# Mutating a minibinder against a PadR-family protein

The target is Transcription regulator PadR N-terminal domain-containing protein.

Target sequence: MISADAIRGYIDLIVLSLLKRQPSYAYDLAKTITEVSDGEYTIKQTTLYTALKRLESAGLAASYAGVSDSGKSRTYYRLTSEGTAHLAAKVSEWEDTKTLIDRFAKGAH

Starting binder sequence: GISKKDKRNARKIRRLMREFVRVANKSEKEAIKITKKVKKLLKKVKNKEFREELLDDFLQVIKPALKKNPKLFYKLVKILD

Predicted starting complex, target first:
């Protein structure tokens, strides 16, 4: 089981990583998150809209008008160059954090 | 599948979306009222995928309508949460 508190600090990393794969709109991102996590993590679209607006305000993502495969008008988001750099830094930070915590968690069972 | 009841509730939601566009920049109270009505109707839509598509449709309406009023935007998103 995945703690909501544990994931909250990584929502930006998750969203930016998916935008690196391809530009997307919020509903598509929510579906992809559920799929990539094998249903272990389902994010609300409202949480995604808030996160996407924050990332756009910070210059890490940019929005544009697009048309989905179903023909509906959607707000798409794409990764900016600053967003790419931020993602790389957050991934490195996560890897360092994981390595540190693994040293303490090793053998704790 | 999408039931006749789900389609009826969707028509009501789409009507509210059009009303939202007309009033959102004129009355914060009306924008909040409409959003609460949309939330209630969304809860009645049984098909989960259809409900999420309708929610996305409404969020697509809210975002541009409140581009210059981010405080109200976040308040309305919270109501839909």
């Amino acid at each position: 089981m995945i703690s909501a508190d544990a994931i909250r600090g990584y929502i930006d990393l998750i969203v930016l990583s998916l935008l690196k794969r391809q530009p997307s709109y919020a509903y598509d991102l929510a579906k992809t998150i559920t799929e990539v996590s094998d249903g272990e993590y389902t994010i609300k679209q409202t949480t995604l809209y808030t996160a996407l607006k924050r990332l756009e305000s910070a210059g890490l993502a940019a929005s544009y008008a697009g048309v989905s495969d179903s023909g509906k008008s959607r707000t798409y988001y794409r990764l900016t160059s600053e967003g790419t750099a931020h993602l790389a830094a957050k991934v490195s930070e996560w890897e360092d954090t994981k390595t540190l915590i693994d040293r303490f968690a090793k053998g704790a069972h | 599948g999408i039931s006749k009841k789900d389609k009826r509730n969707a028509r009501k939601i789409r009507r509210l979306m059009r009303e939202f566009v007309r009033v959102a920049n004129k009355s914060e109270k009306e924008a909040i009222k409409i959003t609460k009505k949309v939330k209630k109707l969304l809860k009645k839509v049984k098909n989960k995928e259809f409900r999420e598509e309708l929610l996305d449709d409404f969020l697509q309406v809210i975002k541009p309508a409140l581009k210059k009023n981010p405080k109200l935007f976040y308040k309305l998103v919270k109501i839909l949460d």

All structures and binding outcomes here are computed predictions; none comes from an experiment.

## Helix 3 and its surroundings

What happens with E52->L and D57->K, both in the binder's helix 3? Predicted binding is far weaker than for the starting sequence, which remains the working design. Binder E52 rests against target Y27 and hydrogen-bonds to Q45, while binder D57 forms salt bridges with target K72 and R74. The mutant cannot be placed reliably, so its contacts are unknown, but a lysine facing those positive side chains would plausibly be repelled.

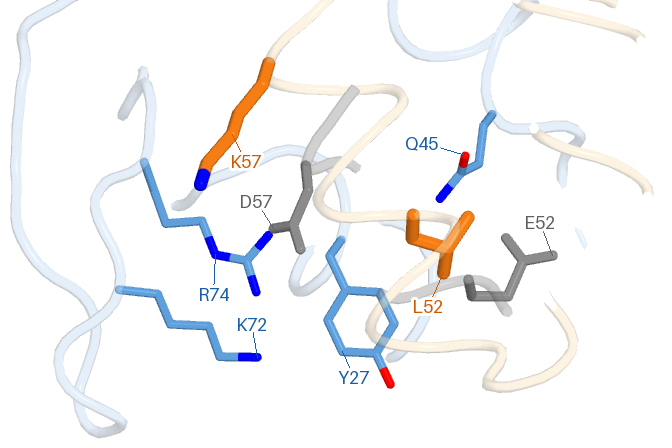
E52->L and D57->K, with old side chains in gray, new ones in orange, and target Y27, Q45, K72 and R74 in blue. In every panel, a dashed line is a polar contact in that particular model; the discussion ignores those that don't recur across predictions.

How does the binder fare with L55->V in helix 3 and Y74->F in helix 4? It comes out far behind in the prediction. In the working design, L55 lies against target Q45, and Y74 against target T50 and K53. Valine shortens one side chain and phenylalanine removes the other's hydroxyl, but with no dependable model of the complex, neither loss can be singled out.

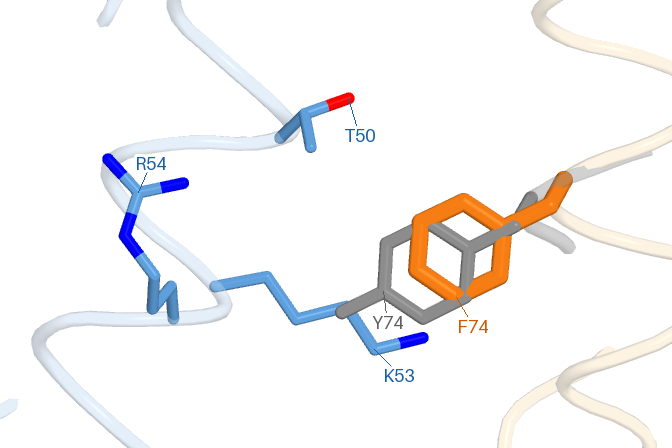
Y74->F beside target T50, K53 and R54.

What about K37->E in helix 2 with Q60->E in helix 3? Predicted affinity is higher, and this mutant becomes the working design. Position 37 has no lasting contact with the target in either form. Binder E60 keeps glutamine's hydrogen bonds to target Y49 and T75, stays against R74, and now also leans on T75. A negative charge beside that arginine may help, although K37->E could contribute by making the whole binder less positive.

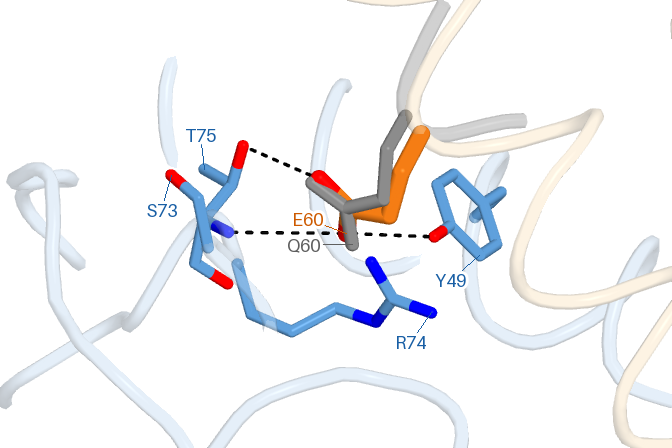
Q60->E among target Y49, S73, R74 and T75.

What follows when D56->L and D57->V make the middle of helix 3 more hydrophobic? The mutant underperforms heavily in silico. Binder D56 loses its salt bridge to target R74, and D57 its bridges to K72 and R74. The binder shifts, leaving L56 against target A26 and Y49 and V57 without a regular partner. Binder E49 now pairs with target R74, apparently too little to replace the aspartates.

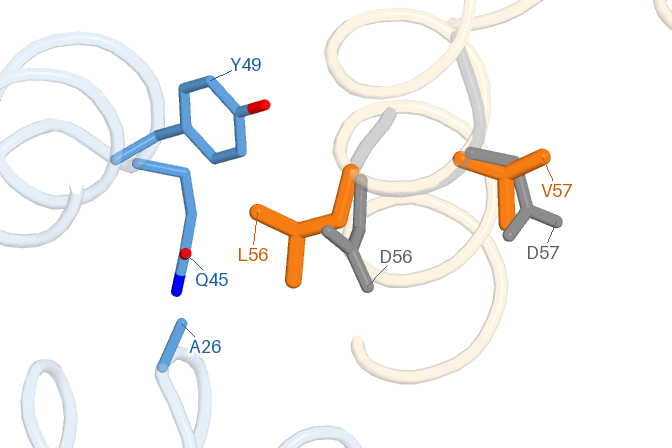
D56->L and D57->V near target A26, Q45 and Y49, with the old binder overlaid on the new pose.

How do E52->L and E60->W combine with V77->Q in helix 4? Predicted affinity is far lower, and no trustworthy arrangement of the complex emerges. Tryptophan is much bulkier than binder E60 and is unlikely to reproduce its hydrogen bonds to target Y49 and T75. The other mutations alter side chains that meet target Y27, Q45 and T46, so the cause may be shared.

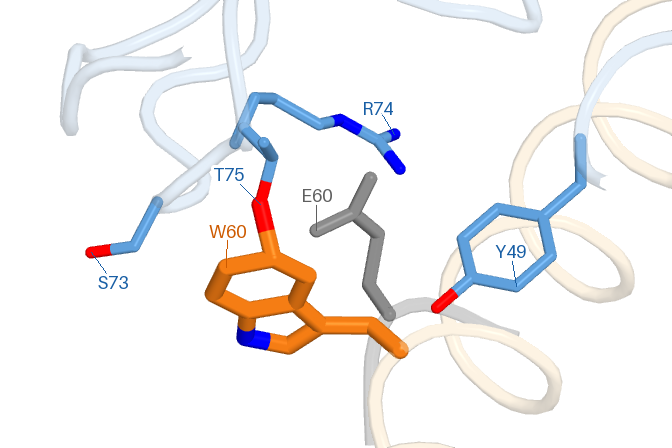
E60->W with target Y49, S73, R74 and T75.

## Helix 3 and the C-terminal end

What comes of E49->A and L59->M in helix 3, with D81->N at the binder's tail? This mutant comes out ahead in the prediction, and all three mutations are carried forward. Position 49 only grazes target Y27, before and after. Binder M59 keeps leucine's contact with target Y49 but leaves Q45. Binder N81 retains a hydrogen bond to target T46 while giving up the salt bridge to K44. Elsewhere, binder E53 gains a salt bridge to target K72, and binder L55 reaches target Y49. These adjustments may explain the gain, but no single mutation can be credited.

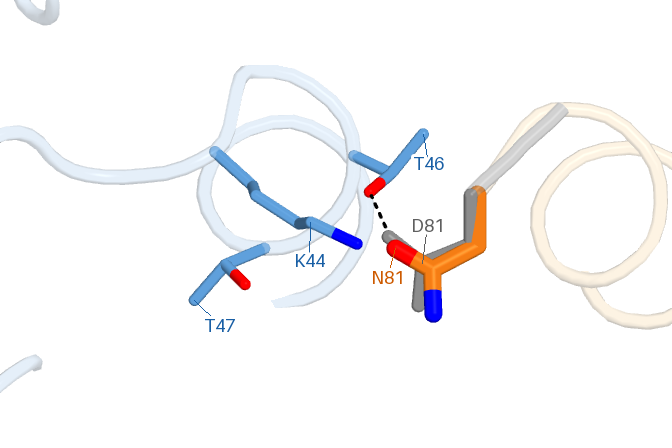
D81->N next to target K44, T46 and T47.

What do the neighboring mutations L55->F and D56->Q do? They make predicted binding much weaker. Binder F55 meets target Q45 and Y49, as leucine does. Binder Q56, however, trades the salt bridge with target R74 for a hydrogen bond and loses the hydrogen bonds to Y49. The missing aspartate is a likely cause, though the larger ring at 55 may also disturb the fit.

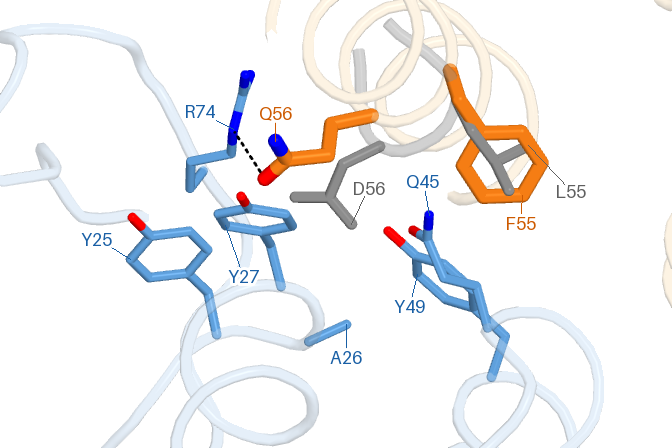
D56->Q and L55->F amid target Y27, Q45, Y49 and R74.

Where do E52->H and D57->N leave the design? It falls far behind in the prediction. Binder H52 preserves glutamate's contacts with target Y27 and Q45, whereas N57 loses the salt bridges to target K72 and R74 and only brushes the arginine. Asparagine is close to aspartate in size, which suggests that charge is what matters at 57.

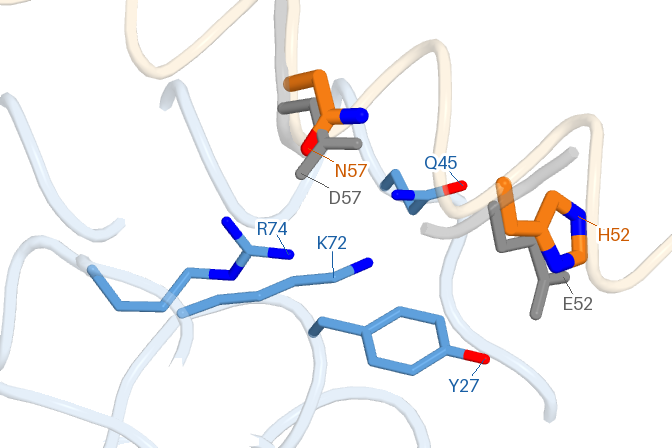
E52->H and D57->N facing target Y27, Q45, K72 and R74.

What is the effect of K48->R in helix 3 and L80->D in helix 4? Predicted affinity is much lower. Both side chains gain contacts: R48 reaches target T42, and D80 hydrogen-bonds to target K44 and T46. Meanwhile, binder N81 loses its hold on target T46, and binder Y74 leaves target T50. The new contacts seem to come at the expense of more useful ones.

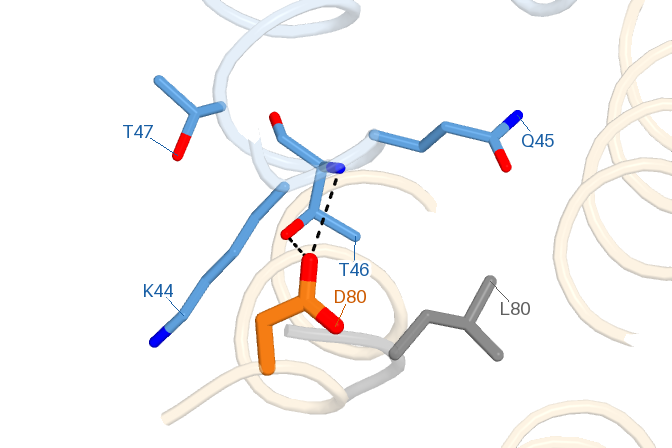
L80->D by target K44, Q45, T46 and T47, with the old binder overlaid on the new pose.

What if A49->E and E60->Q restore two starting residues in helix 3? The mutant underperforms by a wide margin in silico. Binder E49 gains a backbone hydrogen bond with target Y27, and Q60 still hydrogen-bonds to target T75, though it no longer nestles against it. These modest changes hardly explain so large a drop. The result does agree with the earlier hint that a negative charge at 60 suits target R74.

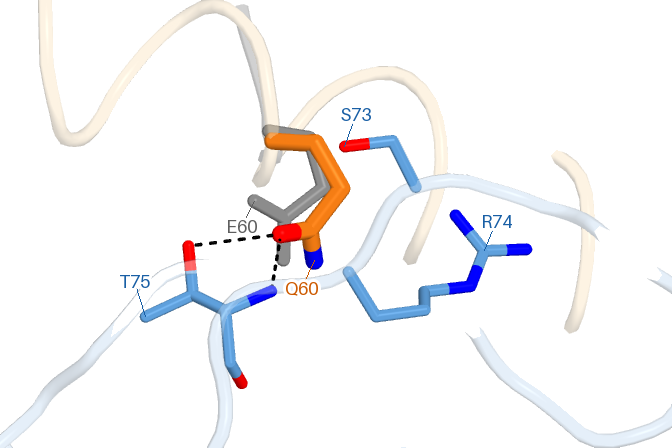
E60->Q alongside target S73, R74 and T75.

## The face formed by helices 3 and 4

How does the design respond to D56->E in helix 3 and F73->L in helix 4? Predicted binding becomes far weaker. The longer acid at binder position 56 hydrogen-bonds to target Q45 and the backbone of Y27, but lacks aspartate's salt bridge to R74 and its bonds to Y49. Binder L73 loses the ring's contact with target K53. Keeping the charge at 56 may not be enough when the reach changes.

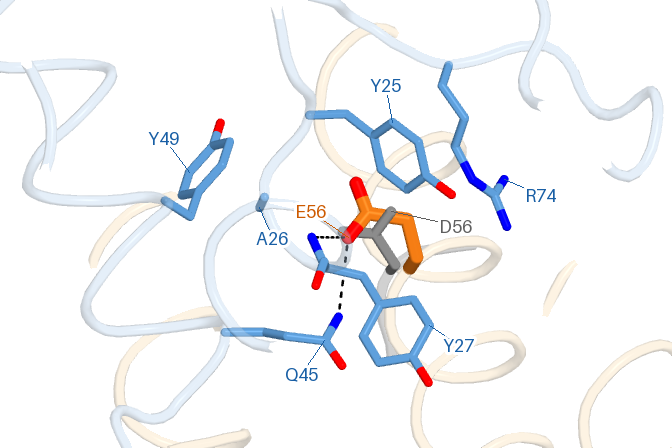
D56->E surrounded by target Y25, Y27, Q45, Y49 and R74.

What results from E52->M and E53->T, together with P70->K in helix 4? The prediction puts this mutant far behind, without settling on how it sits. Threonine cannot supply the salt bridge from binder E53 to target K72, and lysine at 70 could bring a positive charge near target K53. Methionine also changes the side chain facing target Y27 and Q45. Any of these might contribute.

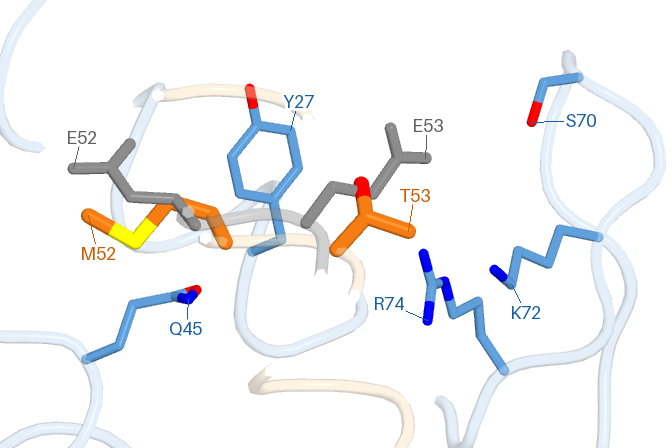
E52->M and E53->T near target Y27, Q45, K72 and R74.

What happens when E53->S and D56->S put serines on helix 3? Predicted affinity is lower, though the drop is less severe than in the other mutants that alter D56. Both serines touch target Y27; S53 hydrogen-bonds to target K72, and S56 to target R74. Small polar residues thus keep these partners, but their neutral hydrogen bonds probably replace the salt bridges only in part.

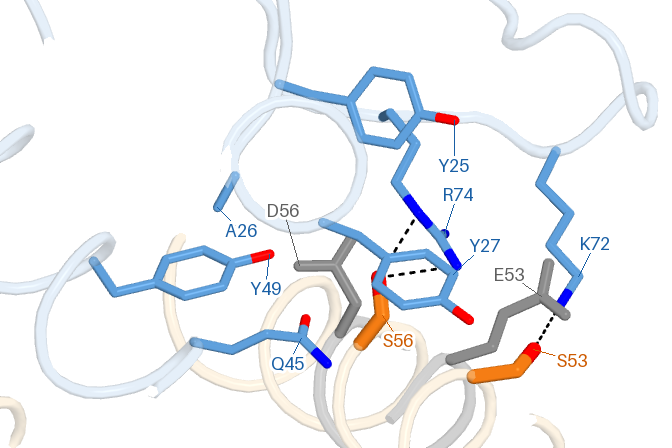
D56->S and E53->S with target Y27, Y49, K72 and R74.

How do E52->K, L55->I and K63->R, all in helix 3, affect the design? Predicted binding is about the same, so the working design stays as it is. Despite its reversed charge, binder K52 keeps the contacts with target Y27 and Q45. Binder I55 retains target Y49 but loses Q45, while R63 settles against target T75 and hydrogen-bonds to Y77. An acid at 52 appears dispensable, although gains and losses could be cancelling.

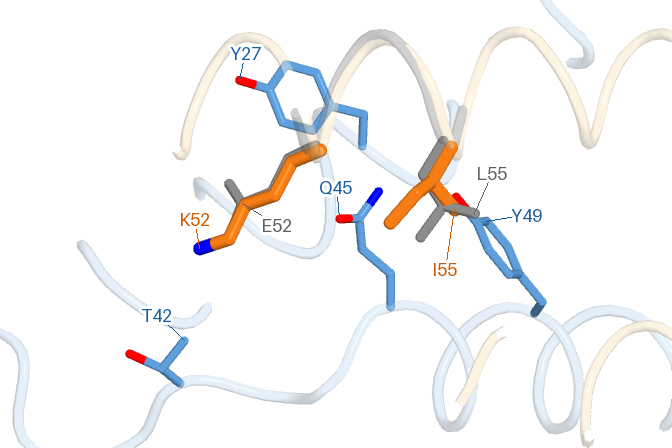
E52->K and L55->I beside target Y27, T42, Q45 and Y49.

What about E53->M and E60->N combined with F73->E? In silico, the mutant underperforms badly. Binder E73 gains a salt bridge to target K53 and a hydrogen bond to Y49. However, binder M53 cannot pair with the charge of target K72, and the shorter N60 loses the hydrogen bonds to target T75. The losses on helix 3 may outweigh anything gained on helix 4.

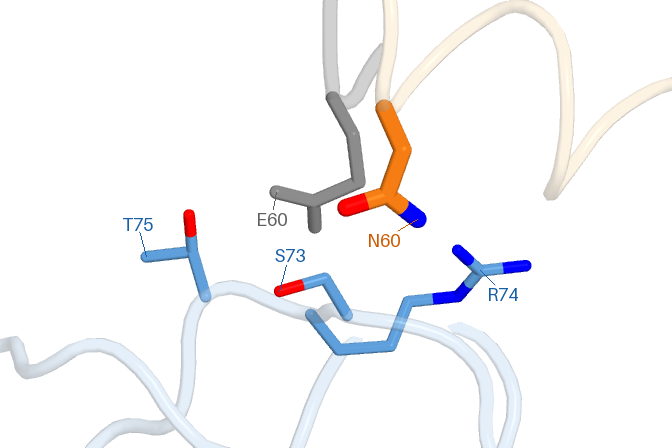
E60->N next to target S73, R74 and T75.

## The end of helix 3 and its neighbors

What do K63->V, late in helix 3, and K67->R, in the following loop, bring? The mutant outperforms the working design in silico and takes its place. Both lysines only skim the target. Binder V63 sits against target Y49 and T75, while R67 forms a salt bridge with target E56, a hydrogen bond to target S63 and a backbone hydrogen bond with target K53. Binder E60 also regains its hydrogen bond to target Y49, though binder E52 and E53 draw away from target Y27. A compact nonpolar residue by the tyrosine and a far-reaching base by the acid both look suitable, but their effects cannot be separated.

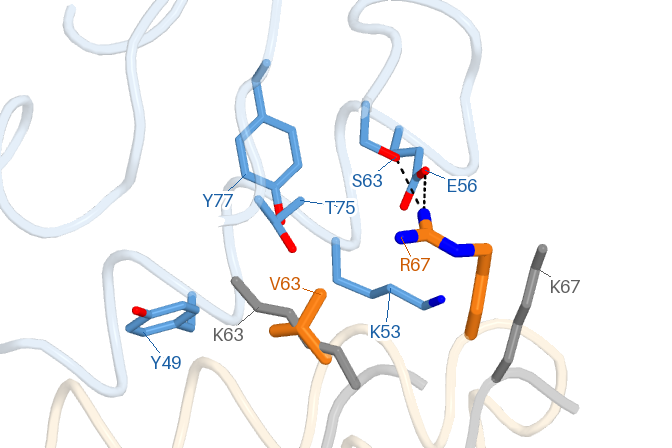
K63->V and K67->R among target Y49, K53, E56, S63, T75 and Y77.

How does E60->N fare alongside F73->P in helix 4? Predicted affinity ends up far lower. Binder N60 still reaches target R74 and the backbone of T75, but not Y49. Proline gives up phenylalanine's close contact with target Y49 and K53 and, lacking a backbone NH, may distort the helix. Both mutations plausibly loosen the fit around that tyrosine.

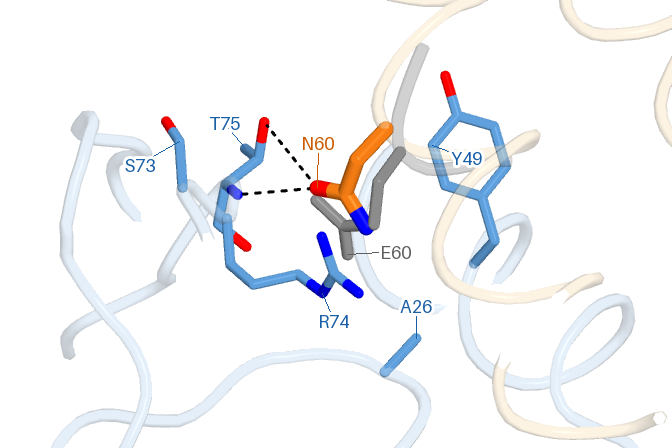
E60->N with target Y49, R74 and T75.

What is the outcome of E52->S, E60->L and V77->S? The mutant lands well behind in the prediction, with a large drop and no reliable placement on the target. Leucine's side chain cannot hydrogen-bond as binder E60 does with target Y49 and T75, and serine at 77 offers target T46 less nonpolar surface. Binder E52 holds target Q45 only through a backbone hydrogen bond, so its part is harder to judge.

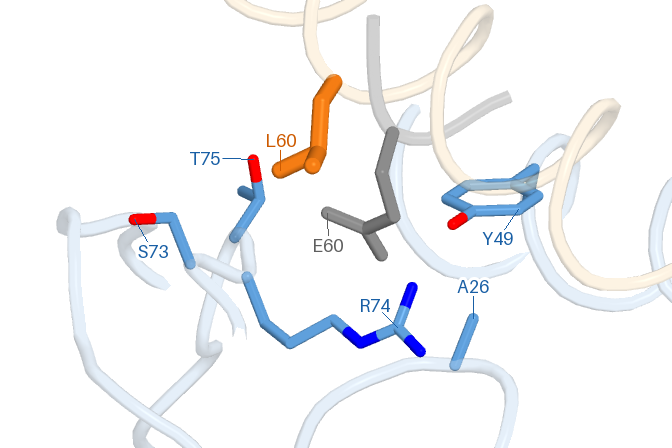
E60->L near target A26, Y49, R74 and T75.

What do E53->K, E60->S and L66->Y do along helix 3? Predicted binding is much weaker. Binder K53 lies against target Y27, and the salt bridge to K72 is gone. Binder S60 keeps hydrogen bonding to target T75 but loses Y49, as do binder V63 and F73. Binder Y66 adds a backbone hydrogen bond with target K53, which leucine scarcely reaches, but this apparently cannot offset the losses.

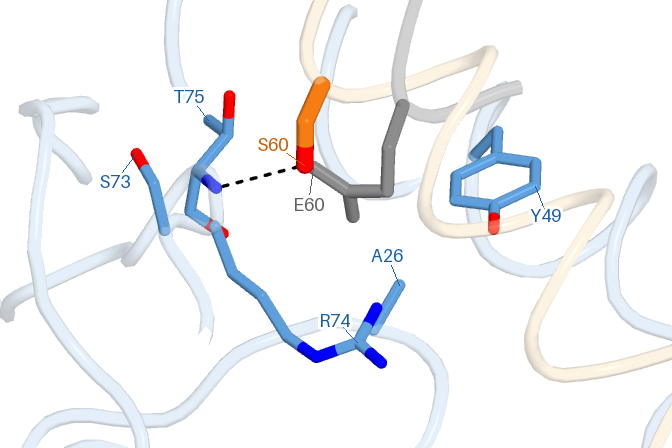
E60->S beside target Y49, S73, R74 and T75.

## The whole interface

The best design overall carries K37->E, E49->A, L59->M, Q60->E, K63->V, K67->R and D81->N. Its predicted binding is far stronger than that of the starting binder, and its interface is modelled with confidence.

Final binder sequence: GISKKDKRNARKIRRLMREFVRVANKSEKEAIKITKEVKKLLKKVKNKAFREELLDDFMEVIVPALRKNPKLFYKLVKILN

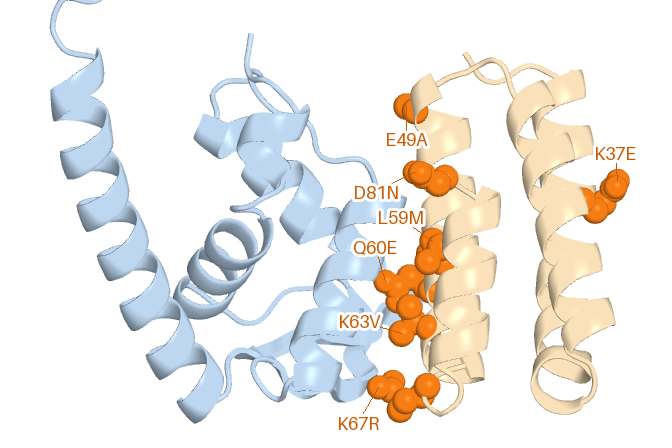
The final complex, with the target in pale blue, the binder in pale orange, and side chains that differ from the start as orange spheres.

The predictions favor an acidic stripe on binder helix 3, with E53, D56, D57 and E60 facing target K72 and R74. Length seems to matter along with charge: aspartate at 56 pairs with target R74, and glutamate at 60 spans target Y49 and T75.

Beside this stripe, they favor nonpolar side chains, with binder M59, V63 and F73 around target Y49, binder L55 against target Q45, and binder V77 against target T46. The ring of binder Y74 covers target T50 and K53. At the edges, the favored design is polar, using R67 to reach target E56 and S63, and N81 to hydrogen-bond to target K44 and T46. Binder position 52 can keep its contacts without being acidic.

The predictions disfavor neutralizing or reversing the stripe, replacing the ring at 73, and adding contacts that displace established ones. Because every mutant combines mutations, these preferences for individual positions remain inferences.